# A nanobody against the strands and helix of SpoVG

The surface this nanobody covers on SpoVG, a septation protein from Heliobacterium, combines strands, loops and one side of a helix, mixing charged side chains with nonpolar ones.

Target sequence: MKVTDVTIRKSFEDSDLEAIVSVTFNDYFVVHDIKIIKEQNNYYIEMPKHKRADGQLVNIASPTNPTVMQEITKAIIRAYQENAVSEDSMAKQD

Starting nanobody: QVQLQESGGGLVQAGGSLRLSCAASGSLSSFAGLGWYRQAPGKQRELVAVIGVVNDNYADSVKGRFTISRDNAKNTVYLQMDSLRPEDTAVYYCNARDAADISIRYWGQGTQVTVSS

All structures, and all verdicts on binding, are computed rather than measured. Each variant is built on the baseline, the best design so far, and compared with it. Numbering runs sequentially along each chain, and residues belong to the binder unless marked as the target's.

## The three binding loops

What does R97N+S103Y do to the binder's affinity for the target? It lowers predicted affinity. These mutations remove a positive charge from CDR3 and add an aromatic ring. Neither the starting design nor the variant docks reliably, so contacts cannot explain the loss.

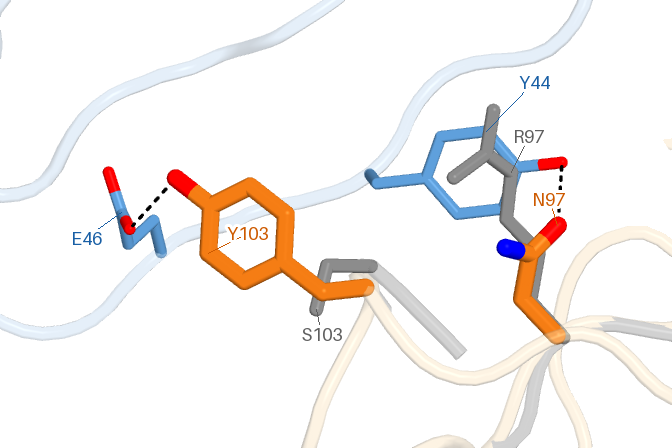
R97N+S103Y near target Tyr44 and Glu46, with old side chains gray, new ones orange and target residues blue. The close-ups each come from a single predicted structure, whose polar contacts are dashed; the description keeps to bonds found in a majority of the models.

Does G33Q+V50L compromise binding? Yes, predicted binding suffers. Both side chains grow, one in CDR1 and one in CDR2, but without a trustworthy placement before or after, the cause stays open.

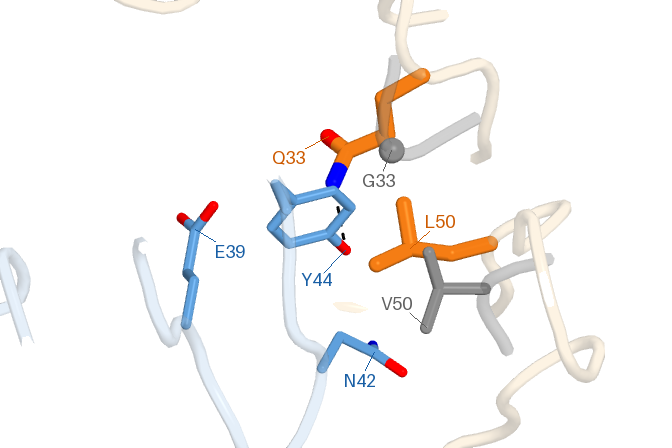
G33Q+V50L with target Glu39, Asn42 and Tyr44.

Does the A100E variant retain less affinity than the baseline? No, it is predicted to retain about the same. The new CDR3 glutamate only grazes target Lys49, forming no salt bridge, and the starting design remains the baseline.

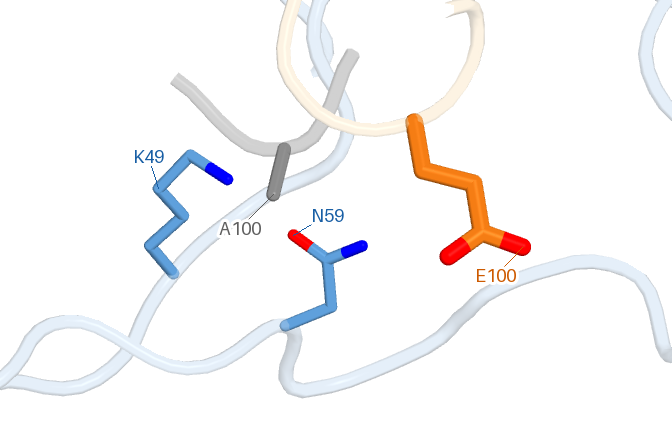
A100E with target Lys49 and Asn59.

Is S29D+N55E harmful or helpful? Helpful, by prediction, and it becomes the baseline. The binder now takes a defined position: Asp29 in CDR1 rests against target Pro66 and Gln70, hydrogen-bonds to target Thr67 and makes a backbone hydrogen bond to target Gln70. Glu55 in CDR2 finds no lasting partner, though neither mutation is tested alone.

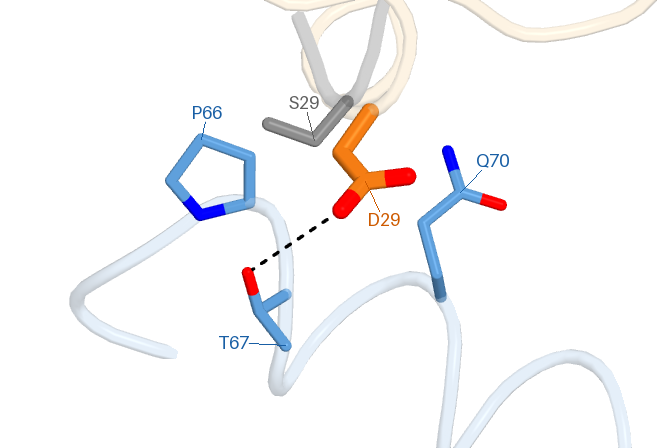
S29D with target Pro66, Thr67 and Gln70.

Is the D29L+G33W variant a weaker or stronger partner? Far weaker in the model, with no dependable placement. Leucine cannot reproduce the hydrogen bond from Asp29 to target Thr67, and tryptophan may not fit where Gly33 brushes target Tyr44.

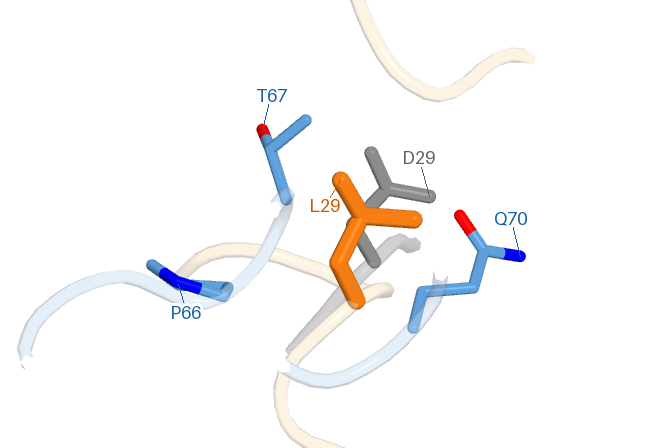
D29L with target Pro66, Thr67 and Gln70.

## The target's turn between strands

What does G52A do to affinity? It lowers it, according to the prediction. Gly52 in CDR2 lies just within reach of target Asn42, and with alanine the docking becomes uncertain. This baseline may accommodate the extra methyl group poorly.

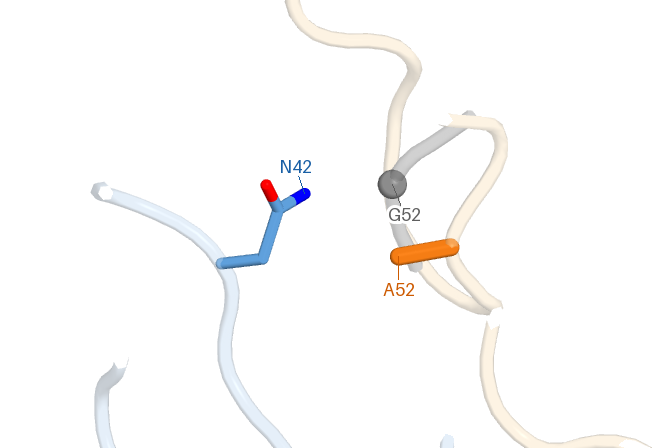
G52A with target Asn42.

Does N57S+R97F compromise binding? Yes, predicted binding falls sharply and the placement is unreliable. In the baseline, Asn57 hydrogen-bonds to target Asn42 and the backbone of target Asn41, while Arg97 forms a salt bridge with target Glu39 and lies against target Tyr44. Serine is shorter and phenylalanine uncharged, so either mutation could remove a polar anchor.

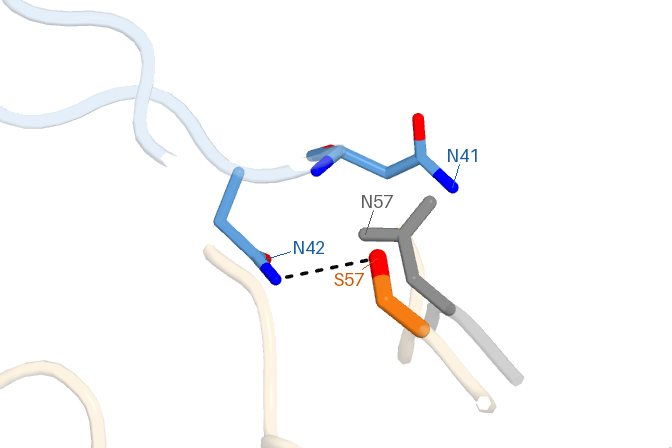
N57S with target Asn41 and Asn42.

## The start of the helix and the neighboring strands

Does the A99L variant retain less affinity than the baseline? No, it is predicted to hold more, and it is carried forward. Ala99 in CDR3 scarcely reaches target Met69 and Gln70, whereas leucine nestles against both and target Pro66, probably burying more nonpolar surface. Elsewhere, Val54 gains contact with target Lys74 and Ile77, while Asp29 gives up its packing and its bond to target Thr67.

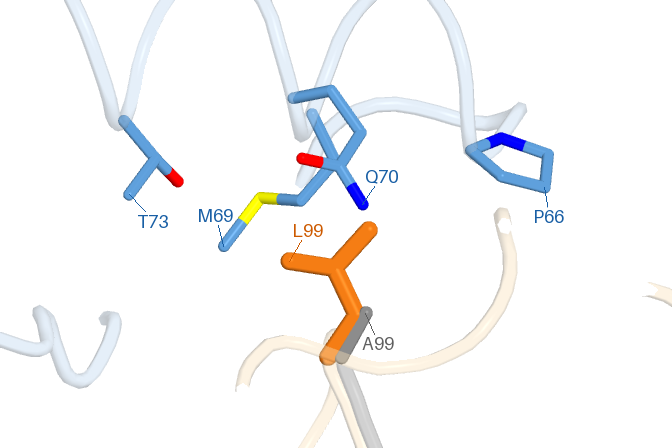
A99L with target Pro66, Met69, Gln70 and Thr73.

Is F31W+L99F harmful or helpful? Harmful, the model suggests. Trp31 keeps the backbone hydrogen bond to target Gln70, but Phe99 loses leucine's contact with that residue, and Val54 slips off target Lys74. A flat ring at 99 may fit less well than a branched chain, although Trp31 could contribute.

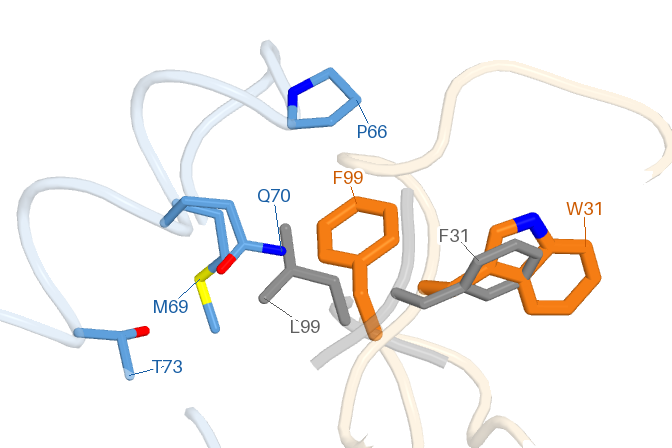
F31W+L99F with target Pro66, Met69, Gln70 and Thr73.

Is the A32V+D101Q variant a weaker or stronger partner? Neither, as modelled, so the baseline stands. Val32 meets target Tyr44 as alanine does. Gln101 trades a salt bridge with target Lys49 for simple packing but escapes the like charge of target Glu46, effects that may cancel. Elsewhere, Val53 and Ala100 each gain contact while Val54 loses some.

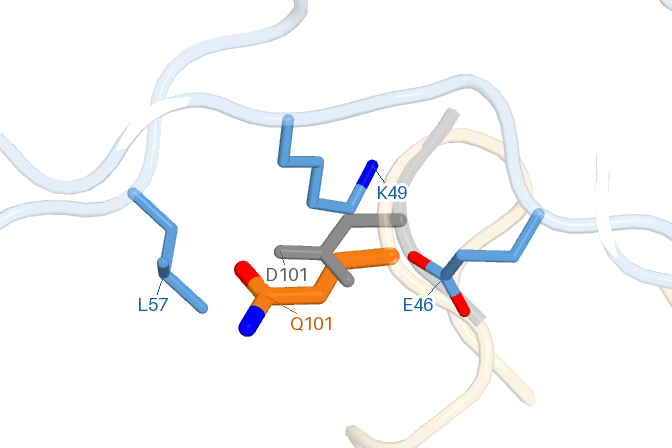
D101Q with target Glu46, Lys49 and Leu57.

What does D101N do to affinity? Nothing meaningful; predicted affinity holds steady, and Asp101 stays. Neutral asparagine only skims target Glu46 and Lys49, supporting the idea that aspartate's attraction and repulsion roughly balance here.

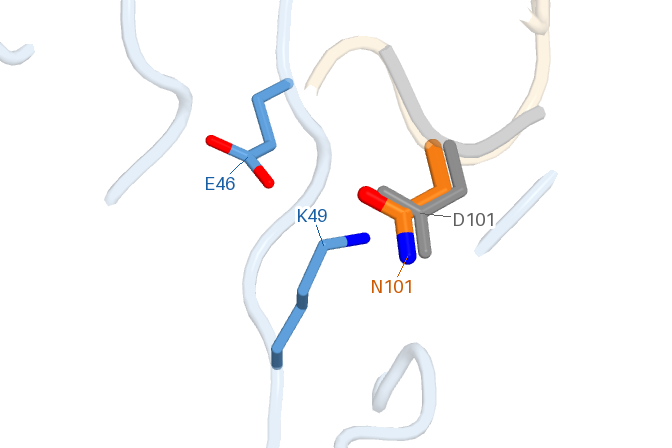
D101N with target Glu46 and Lys49.

Does S30V+L99M compromise binding? Yes, computed binding weakens. Position 30 hardly engages target Pro66 either way. Met99 keeps target Met69 and Gln70 but loses target Pro66, and Phe31 loses its backbone bond to target Gln70. Flexible methionine may fill this patch less well, though its effect is not isolated.

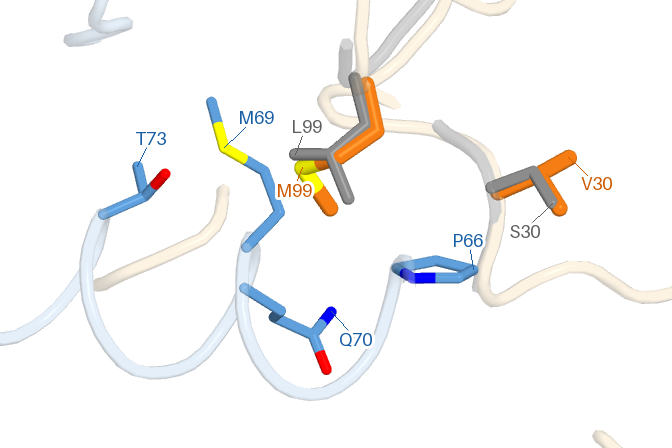
S30V+L99M with target Pro66, Met69, Gln70 and Thr73.

## Target Tyr44 and the middle of the helix

Does the E55H+R97S variant retain less affinity than the baseline? Yes, much less is predicted, and it has no reliable docking. Glu55 only brushes target Asn41 and Asn42, whereas Arg97 pairs with target Glu39 and leans on target Tyr44. Losing arginine seems the likelier cause, but histidine may share the blame.

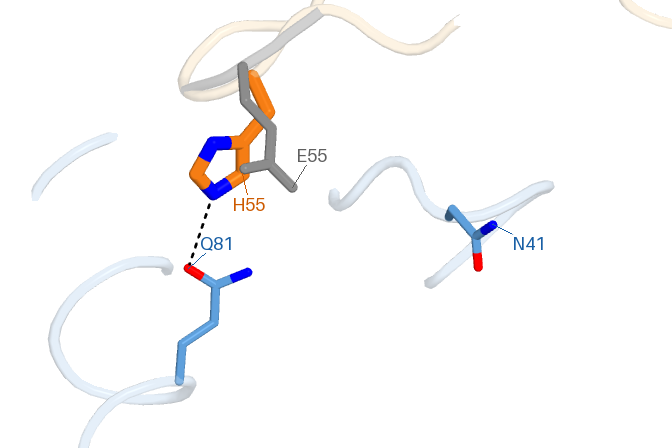
E55H with target Asn41 and Gln81.

Is A32Y+V53F harmful or helpful? Very harmful, by prediction, leaving the binder without a clear position. Ala32 already sits against target Tyr44, and Val53 against target Thr73 and Lys74. Aromatic rings plausibly overfill one or both spaces.

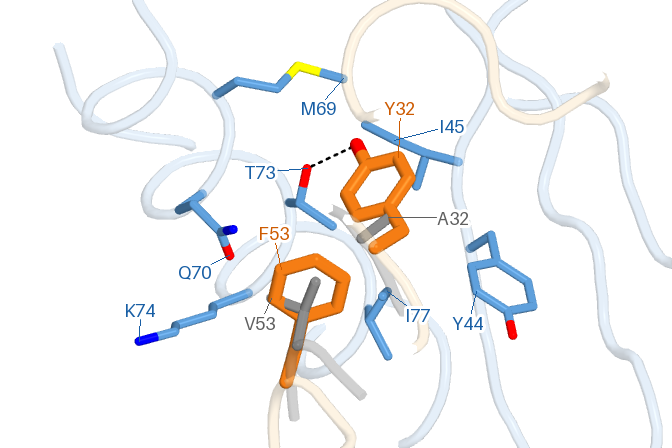
A32Y+V53F with target residues including Tyr44, Thr73 and Lys74.

Is the V53Q+V54W variant a weaker or stronger partner? Much weaker in the model, which no longer places it with confidence. Together these CDR2 valines cover target Thr73, Lys74, Ile77 and Arg78. Even lysine and arginine offer nonpolar stems to pack against, and polar glutamine or bulky tryptophan may spoil that fit.

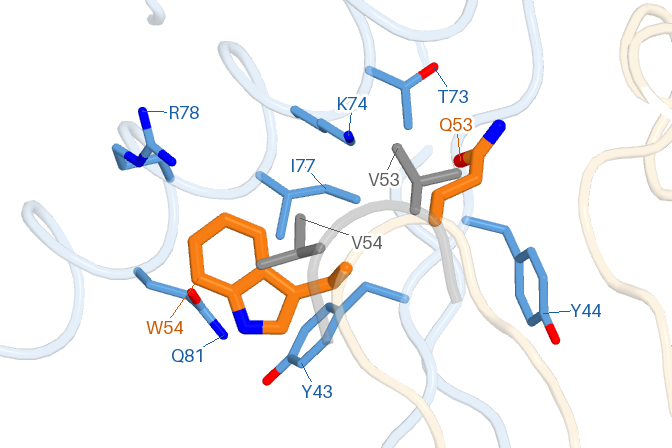
V53Q+V54W with target residues including Thr73, Lys74, Ile77 and Arg78.

## CDR2 and CDR3 around the helix

What does G52A+A100F do to affinity? It raises predicted affinity greatly, and both mutations enter the baseline. Phe100 keeps the backbone hydrogen bond to target Asn59 and adds packing against target Pro66 and Met69. Ala52 now presses on target Asn42, to which Glu55 gains a backbone hydrogen bond. Since G52A alone hurts an earlier baseline, the ring's nonpolar contacts may drive the gain, but A100F is never tested separately.

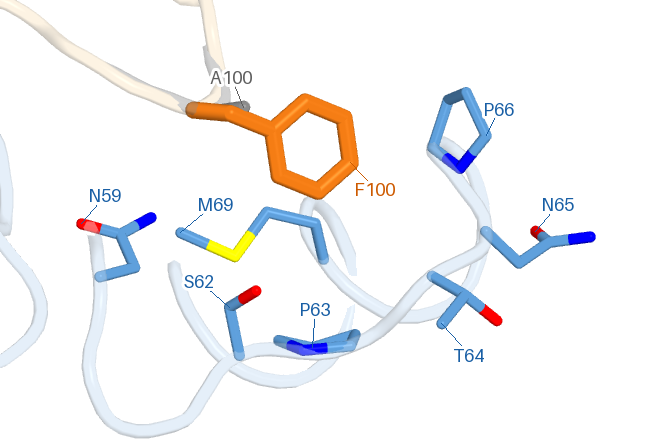
A100F with target residues including Asn59, Pro66 and Met69.

Does L99F+F100Y compromise binding? Yes, predicted binding drops. Phe99 exchanges target Pro66 for target Thr73. Tyr100 also leaves that proline, while gaining packing on target Ser62 and hydrogen bonds to target Lys49 and Pro63, and Asp101 loses its salt bridge. The new polar contacts apparently do not repay the lost ones.

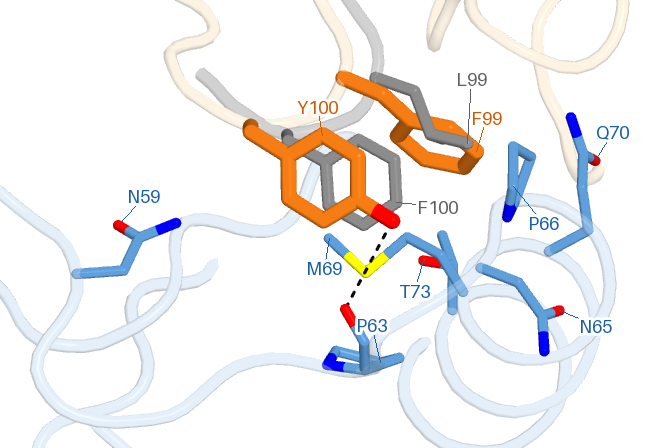
L99F+F100Y with target residues including Pro63, Pro66, Met69 and Thr73.

Does the V53L+R105E variant retain less affinity than the baseline? No, about the same is expected, and the baseline is kept. Leu53 touches target Gln70, Thr73 and Lys74 just as valine does. Arg105 only grazes target Glu39, and Glu105 has no steady partner. Asn57 loses its hydrogen bond to target Asn42 without evident net cost.

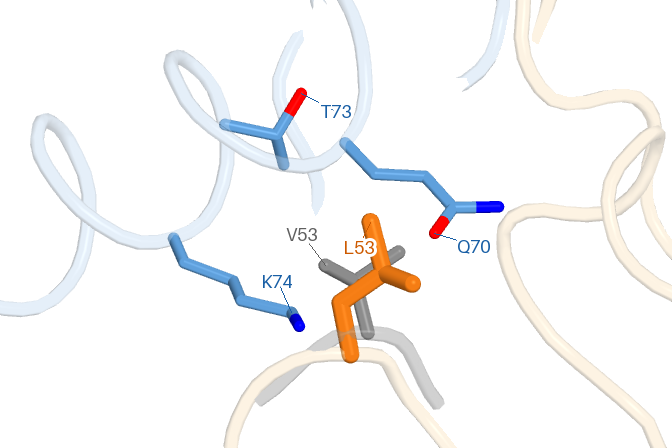
V53L with target Gln70, Thr73 and Lys74.

## The whole interface

The best design carries S29D+G52A+N55E+A99L+A100F. It is predicted to bind far better than the start, with moderate confidence in the modelled interface.

Its sequence: QVQLQESGGGLVQAGGSLRLSCAASGSLDSFAGLGWYRQAPGKQRELVAVIAVVEDNYADSVKGRFTISRDNAKNTVYLQMDSLRPEDTAVYYCNARDLFDISIRYWGQGTQVTVSS

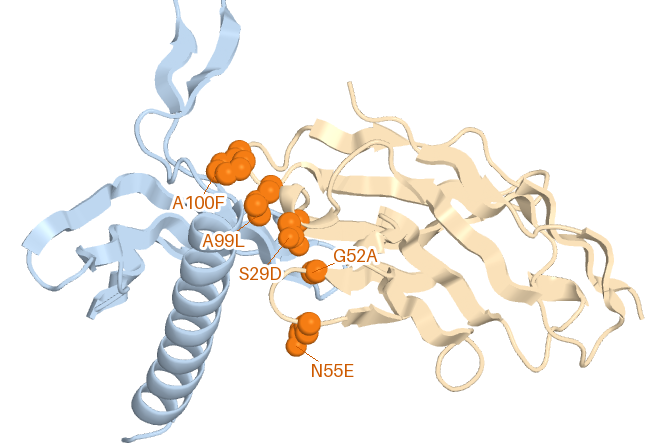
The final complex, with the target pale blue, the binder pale orange and side chains that differ from the start as orange spheres.

The predictions favor nonpolar cover over target Pro66 and Met69, supplied by Leu99 and Phe100. Of the residues tried at 99, only leucine spans target Pro66, Met69 and Gln70 together. Farther along the helix, they favor aliphatic side chains: valine or leucine at 53 and valine at 54.

On the strands and turn, the favored designs keep Arg97 for target Glu39 and Tyr44, Asn57 for hydrogen bonds around target Asn42, and a small residue at 32. Ile102, never varied, adds packing against target Ile37, Tyr44 and Glu46. The charge at 101 appears dispensable, and Ala52 is supported only alongside Phe100.

The predictions argue against replacing Arg97, putting large rings at 32, 33, 53 or 54, or giving up CDR3's hold on target Pro66. These warnings come from paired mutations, so each is less certain for a single position than for the pair.